# Antibody Fv substitutions against a bacterial acyl carrier protein

Target, bacterial acyl carrier protein: MVFEKVVKIIAEQLGVEDIASIKKETSLINDLEADSLDAVEIIMAIEDEFDVEIPDDEAEHFKNIGDIVTFVEKNL

Starting Fv, numbered sequentially along each chain: VH: EVQLVESGGGLVQPKGSLKLSCAASGFKFGFKMMNWVRQAPGKGLEWVARINIKVKNYVTYYADSVKDRFTISRDDSQSMLYLQMNNLKTEDTAMYYCVRGFSGYWGQGTSVTVSS VL: DIQMTQSPASLSASVGETVTITCRASGNIRNRLAWFQQKQGKSPQLLVYNAHKLLDGVPSRFSGSGSGTQYSLKINSLQPEDFGSYYCQHLPIGPSTFGGGTKLEIK

All structures and effects on binding here are estimates from structure prediction, not measurements.

## Heavy-chain F31P / light-chain L55A

Tried heavy-chain F31P with light-chain L55A; predicted binding holds roughly steady. In CDR-H1, F31 lies against target E12 and G15 at the end of a helix, whereas proline rests on Q13. In CDR-L2, alanine gives up the leucine's contact with target L37. Heavy-chain K32 also loses its salt bridge to target E41. These losses seem affordable together, and the starting design remains the current lead.

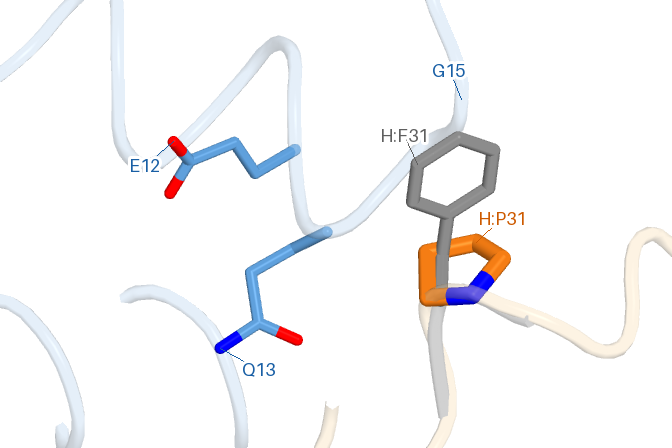
Heavy-chain F31P near target E12, Q13 and G15, with the old side chain in gray, the new one in orange and target residues in blue. Throughout, dashed lines are the polar contacts of just the one model drawn; the discussion ignores those that don't recur across predictions.

## Light-chain R32N

Light-chain R32N makes predicted binding weaker. This CDR-L1 arginine lies against target M44 and forms a salt bridge with E47 on the same helix. Asparagine is short, polar and uncharged, so it probably replaces neither the greasy stem nor the positive tip. The mutant cannot be placed reliably on the target and is dropped.

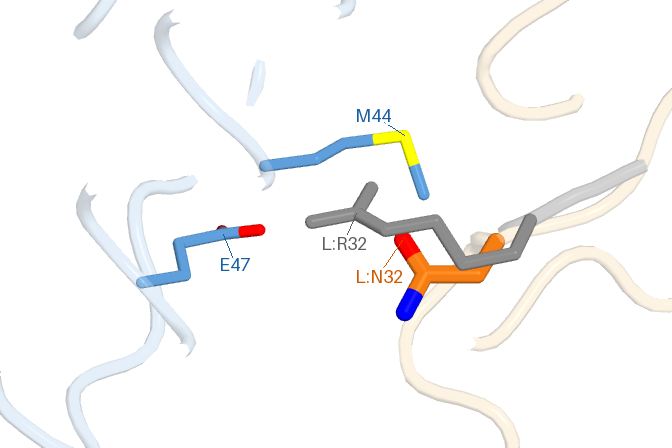
Light-chain R32N beside target M44 and E47.

## Light-chain R32S/K53Y

With light-chain R32S/K53Y in place, the target is predicted to be engaged less well than by the current lead. Serine offers little to target M44 or E47, and tyrosine cannot reproduce the salt bridge from CDR-L2 K53 to target E60. Removing positive charges opposite an acidic surface is a plausible cause, but the binding mode is uncertain and the blame cannot be divided. Neither substitution is kept.

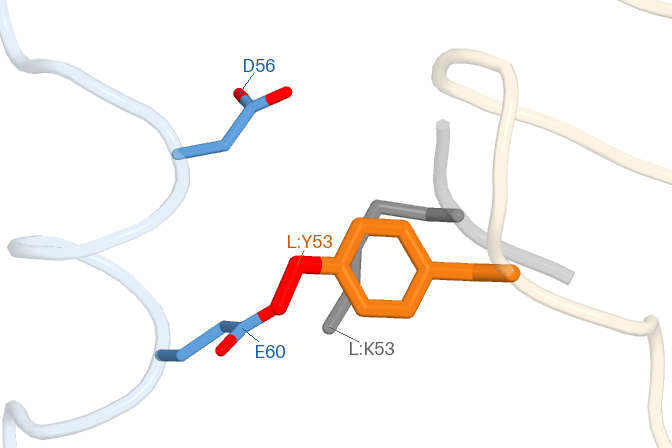
Light-chain K53Y near target D56 and E60.

## Light-chain N31S

Light-chain N31S is expected to leave the complex essentially unchanged. This CDR-L1 asparagine only grazes target D56, and serine does the same. Exchanging small polar residues at so marginal a contact apparently matters little, and N31 stays.

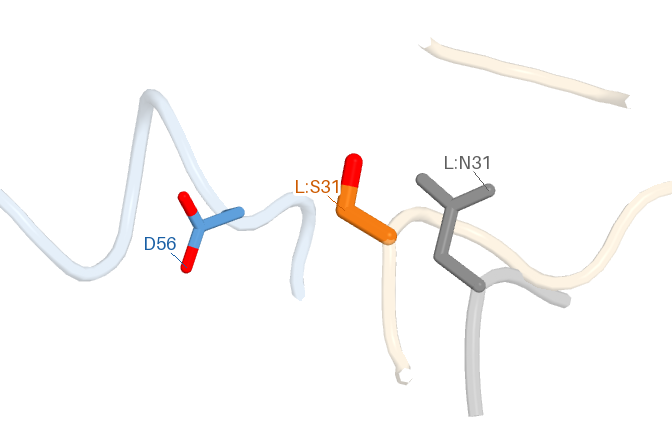
Light-chain N31S beside target D56.

## Heavy-chain F102L / light-chain I93L

Heavy-chain F102L with light-chain I93L, against the current lead: predicted better. In CDR-H3, F102 sits on target E41 and M44. Leucine sits on V40 and E41 and keeps the backbone hydrogen bond to E41. In CDR-L3, I93 has no consistent contact, while leucine reaches target M44 and D48.

The leucines may cover this helix more snugly, although their contributions cannot be separated. Heavy-chain K32 loses its salt bridge to target E41 but keeps the one to D38. Both substitutions enter the current lead.

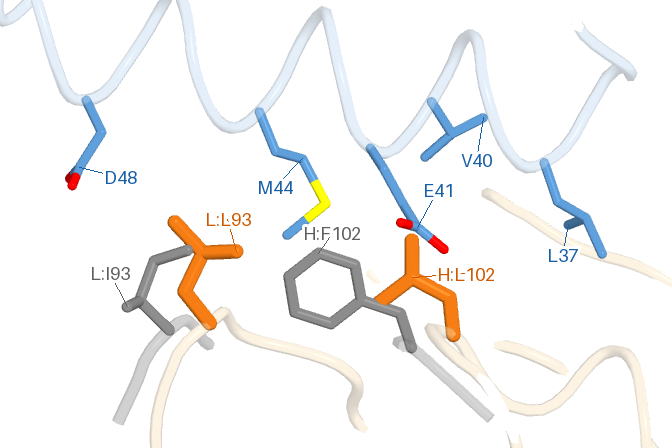
Heavy-chain F102L and light-chain I93L with target L37, V40, E41, M44 and D48.

## Heavy-chain F31N

Tried heavy-chain F31N; binding stays about level, per the model. Like proline before it, asparagine rests on target Q13 instead of E12 and G15. The phenyl ring therefore seems to add little that a smaller side chain cannot match. F31 is retained.

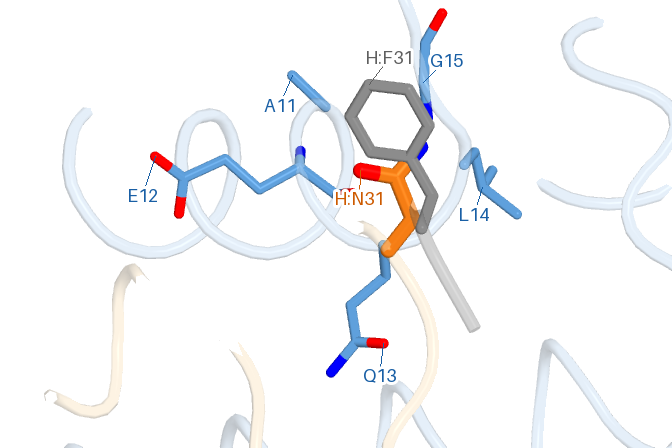
Heavy-chain F31N beside the target stretch from A11 to G15.

## Heavy-chain L102I

Heavy-chain L102I makes no real difference to predicted binding. Isoleucine preserves the contacts with target V40 and E41, including the backbone hydrogen bond, and also touches L37 and M44. Light-chain L55 settles against target L37 as well. The broader contact brings no clear gain, suggesting that either aliphatic isomer suits this hydrophobic patch. L102 stays.

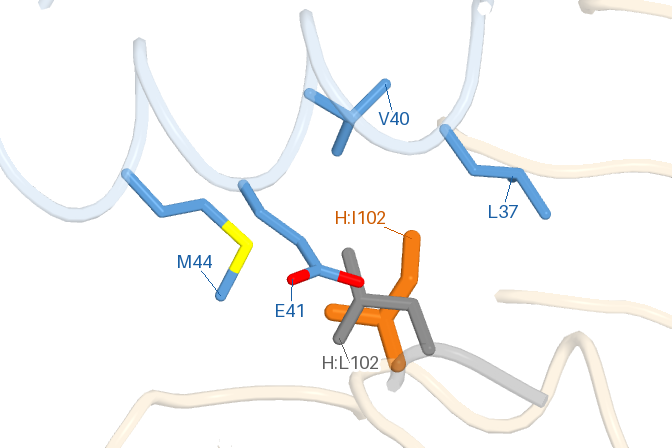
Heavy-chain L102I against target L37, V40, E41 and M44.

## Light-chain R30Y/L93T

With light-chain R30Y/L93T in place, predicted engagement is far poorer than for the current lead. R30, in CDR-L1, forms salt bridges to target E47 on the helix and E53 in the following loop. Tyrosine has no charge to offer them, and threonine is smaller and more polar than the leucine covering target M44 and D48. Either change could be responsible, and no dependable arrangement of the complex emerges. Both are discarded.

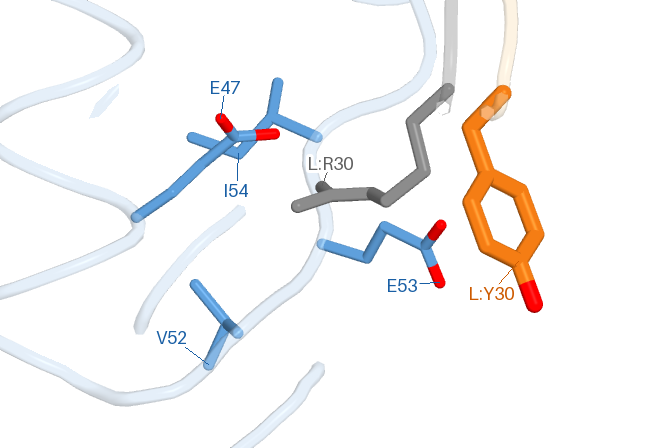
Light-chain R30Y near target E47, V52, E53 and I54.

## Heavy-chain K32N / light-chain R30F

Heavy-chain K32N with light-chain R30F is expected to weaken the complex severely. Asparagine removes the CDR-H1 charge paired with target D38, and phenylalanine removes the one paired with E47 and E53. The Fv thus presumably loses electrostatic anchors at both ends of the same target helix. Its position becomes uncertain, and the current lead stands.

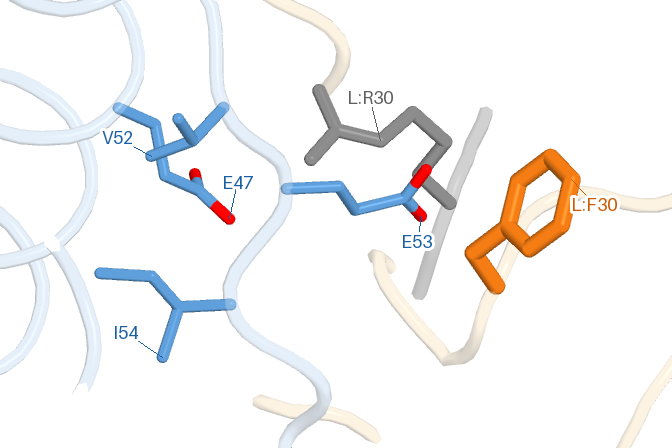
Light-chain R30F near target E47, V52, E53 and I54.

## Heavy-chain L102N / light-chain R30H

Heavy-chain L102N with light-chain R30H, against the current lead: predicted far worse. Asparagine puts a polar amide where leucine covers target V40 and E41. Histidine is shorter than arginine and mostly neutral, so it is probably a poor partner for target E47 and E53. With no trustworthy model of the complex, these explanations remain tentative. Neither substitution is carried forward.

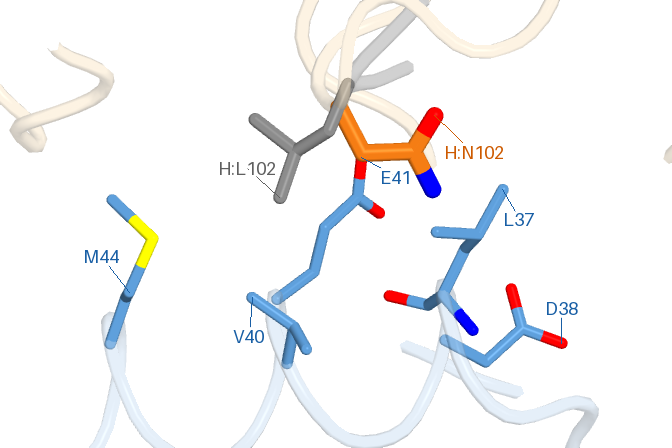
Heavy-chain L102N near target L37, D38, V40, E41 and M44.

## Heavy-chain V55I / light-chain Y49R

Tried heavy-chain V55I with light-chain Y49R; predicted binding drops. In CDR-H2, isoleucine touches target E12 just as valine does. At the light-chain framework position, arginine keeps the tyrosine's hydrogen bond to target S36 and its contacts with S36, L37 and V40. The contacts do not explain the decline, though a flexible, charged residue may suit L37 and V40 less well than a ring. Both are rejected.

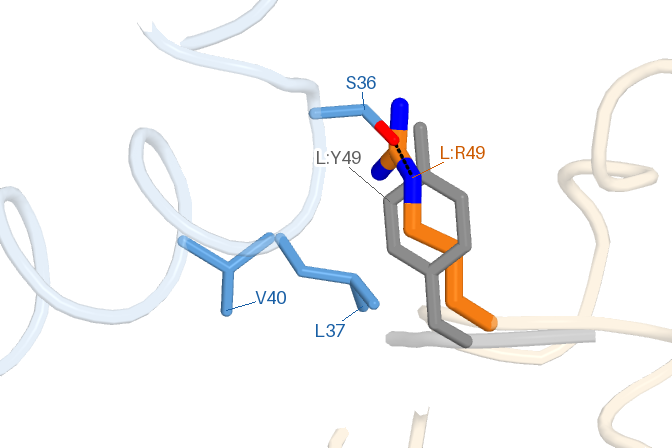
Light-chain Y49R against target S36, L37 and V40.

## Light-chain R32V/K53R

Light-chain R32V/K53R leaves predicted binding about the same. Valine gives up the salt bridge to target E47 and only brushes M44, while R53 preserves the lysine's contact and salt bridge with E60. The R32 salt bridge is thus dispensable in this setting. Valine may be more acceptable near M44 than asparagine or serine, or R53 or the leucines adopted since may compensate. The current lead is unchanged.

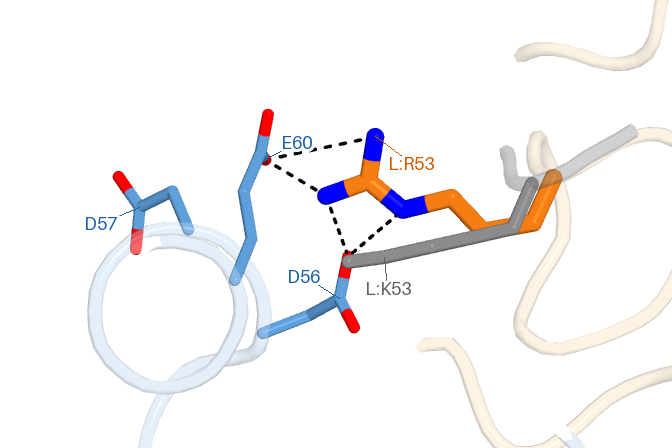
Light-chain K53R near target D56, D57 and E60.

## Heavy-chain F31H

With heavy-chain F31H in place, the target is predicted to be engaged better than by the current lead. Histidine keeps the ring contact with target E12 and G15 and adds a hydrogen bond to the E12 backbone. Carbonyls at the end of a helix often lack partners, and a polar ring can supply one. That combination, absent with phenylalanine, proline and asparagine, probably accounts for the gain. H31 joins the current lead.

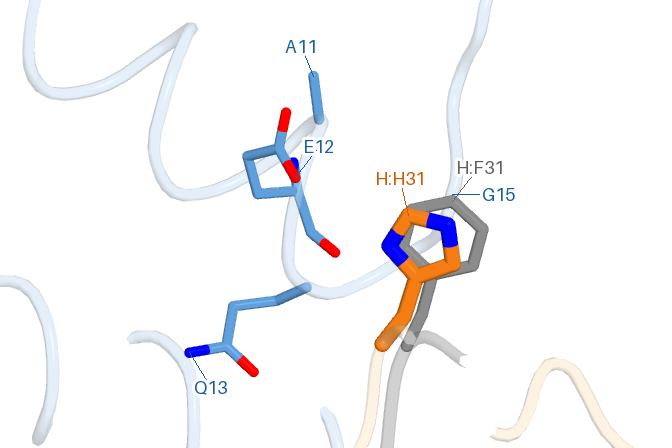
Heavy-chain F31H beside target A11, E12, Q13 and G15.

## Heavy-chain G101N / light-chain R30W

Heavy-chain G101N with light-chain R30W is expected to weaken the complex greatly. In CDR-H3, asparagine leans on target E41, which glycine hardly reaches, and heavy-chain R100 gains a salt bridge to D38. Tryptophan still lies against target E53 but cannot pair ionically with it or E47. Salt bridges from heavy-chain K56 to target D48 and from light-chain R32 to target D56 also disappear.

The mutant is dropped. Every replacement of light-chain R30 so far accompanies a large predicted loss, which implicates the arginine, although none is tested alone.

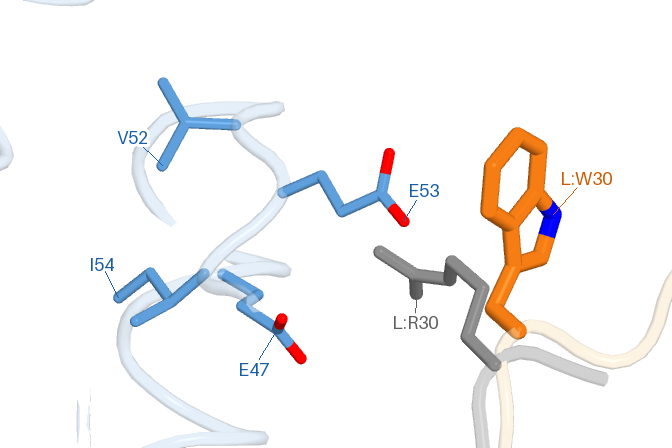
Light-chain R30W near target E47, V52, E53 and I54.

## Light-chain H52K/K53H

Light-chain H52K/K53H, against the current lead: predicted better. Before this CDR-L2 swap, H52 touches target D56 and hydrogen-bonds to E60, while K53 forms a salt bridge with E60. Afterwards, K52 forms salt bridges with D57 and E60, and H53 rests on D56 and hydrogen-bonds to it.

Target D56 loses its hydrogen bond to light-chain N31 and its salt bridge to light-chain R32. Since the swap leaves composition unchanged, the benefit probably comes from better placement of charge along this acidic helix. Both substitutions are kept.

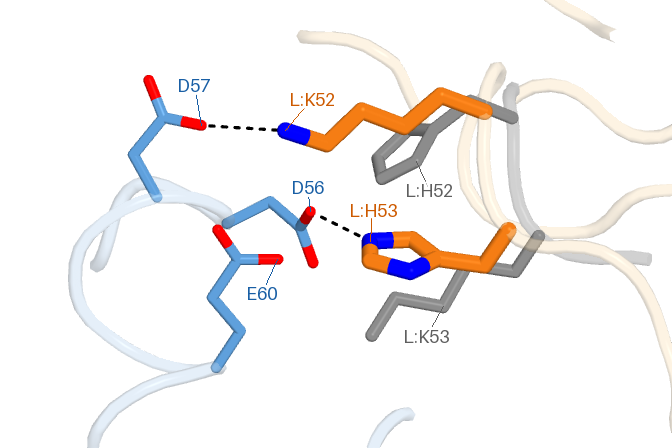
Light-chain H52K/K53H facing target D56, D57 and E60.

## Heavy-chain G30K/V55A

Tried heavy-chain G30K/V55A; binding rises, per the model. Neither glycine nor lysine at this CDR-H1 position makes a lasting contact, and alanine touches target E12 as valine does. Nearby, heavy-chain K28 gains a hydrogen bond to the backbone of target L14. Long-range attraction to the acidic target or a small loop adjustment could help, but the substituted residues' own contacts give no explanation. The pair enters the current lead.

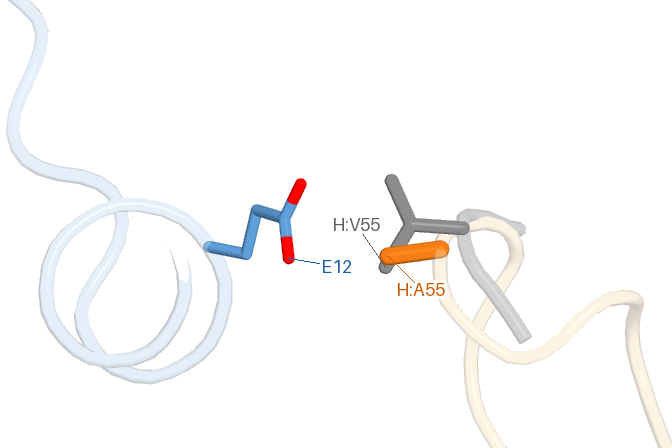
Heavy-chain V55A beside target E12.

## Heavy-chain L102W / light-chain K52H

Heavy-chain L102W with light-chain K52H makes predicted binding much weaker. Tryptophan touches target E41 and M44 and has a backbone hydrogen bond to E41, but loses the leucine's contact with V40. Histidine gives up the salt bridges to target D57 and E60 and only skims D56.

Heavy-chain M33 also leaves target E41, light-chain N50 leaves V40, and light-chain H53 loses its hydrogen bond to D56. The bulky ring may displace its neighbours, or the missing charge may loosen CDR-L2. Neither substitution is kept.

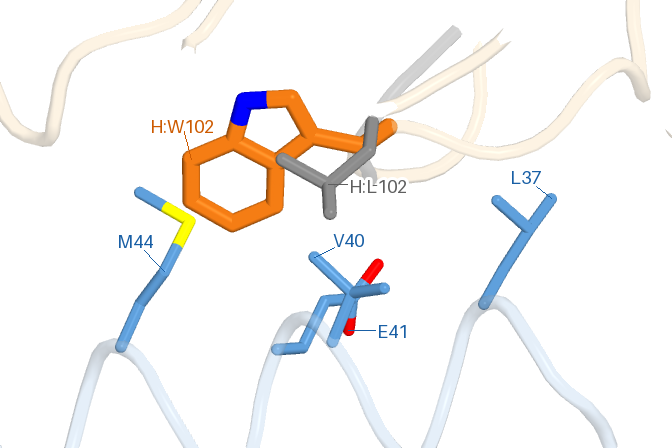
Heavy-chain L102W against target L37, V40, E41 and M44.

## Final design

The best design carries heavy-chain G30K/F31H/V55A/F102L and light-chain H52K/K53H/I93L. It is predicted to bind far better than the starting Fv, with a confidently modelled interface.

Final sequence: VH: EVQLVESGGGLVQPKGSLKLSCAASGFKFKHKMMNWVRQAPGKGLEWVARINIKAKNYVTYYADSVKDRFTISRDDSQSMLYLQMNNLKTEDTAMYYCVRGLSGYWGQGTSVTVSS VL: DIQMTQSPASLSASVGETVTITCRASGNIRNRLAWFQQKQGKSPQLLVYNAKHLLDGVPSRFSGSGSGTQYSLKINSLQPEDFGSYYCQHLPLGPSTFGGGTKLEIK

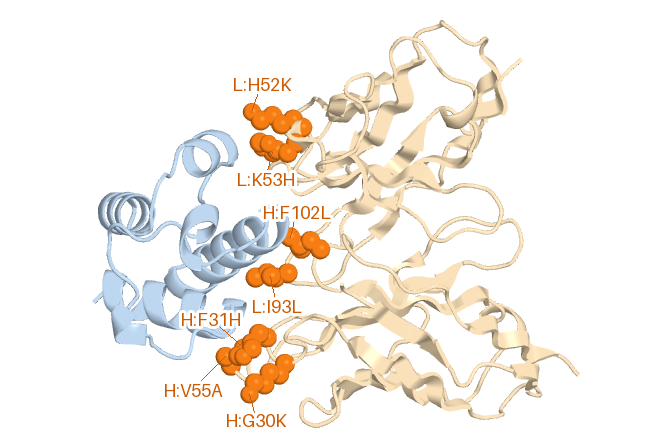
The whole final complex, with the target in pale blue, the binder in pale orange and side chains that differ from the start as orange spheres.

## What this target wants from a binder

The predictions favor moderately sized hydrophobic side chains over target L37, V40 and M44. Leucine or isoleucine suits heavy-chain position 102, with light-chain L46, Y49 and L93 completing the cover.

Around that patch, they favor well-placed positive charges. Light-chain R30, facing target E47 and E53, appears especially important, and light-chain K52 serves D57 and E60. Heavy-chain K32 and K56 pair with target D38 and D48. Light-chain R32 pairs with target E47, though valine is tolerated there alongside K53R.

Hydrogen-bond donors complete the modelled interface. Heavy-chain H31 and K28 meet the target backbone at E12, L14 and G15, heavy-chain Y105 meets target D35, and light-chain N50 and H53 meet target D56. Histidine at heavy-chain position 31 is the only substitution shown to give a predicted gain on its own.

The predictions argue against aromatic replacements for light-chain R30 and small polar residues at light-chain position 32. They also caution against asparagine or tryptophan at heavy-chain position 102, arginine at light-chain position 49, and removing the charge from heavy-chain K32 or light-chain K52. Apart from light-chain R32N, these warnings rest on paired substitutions, so each individual cost remains uncertain.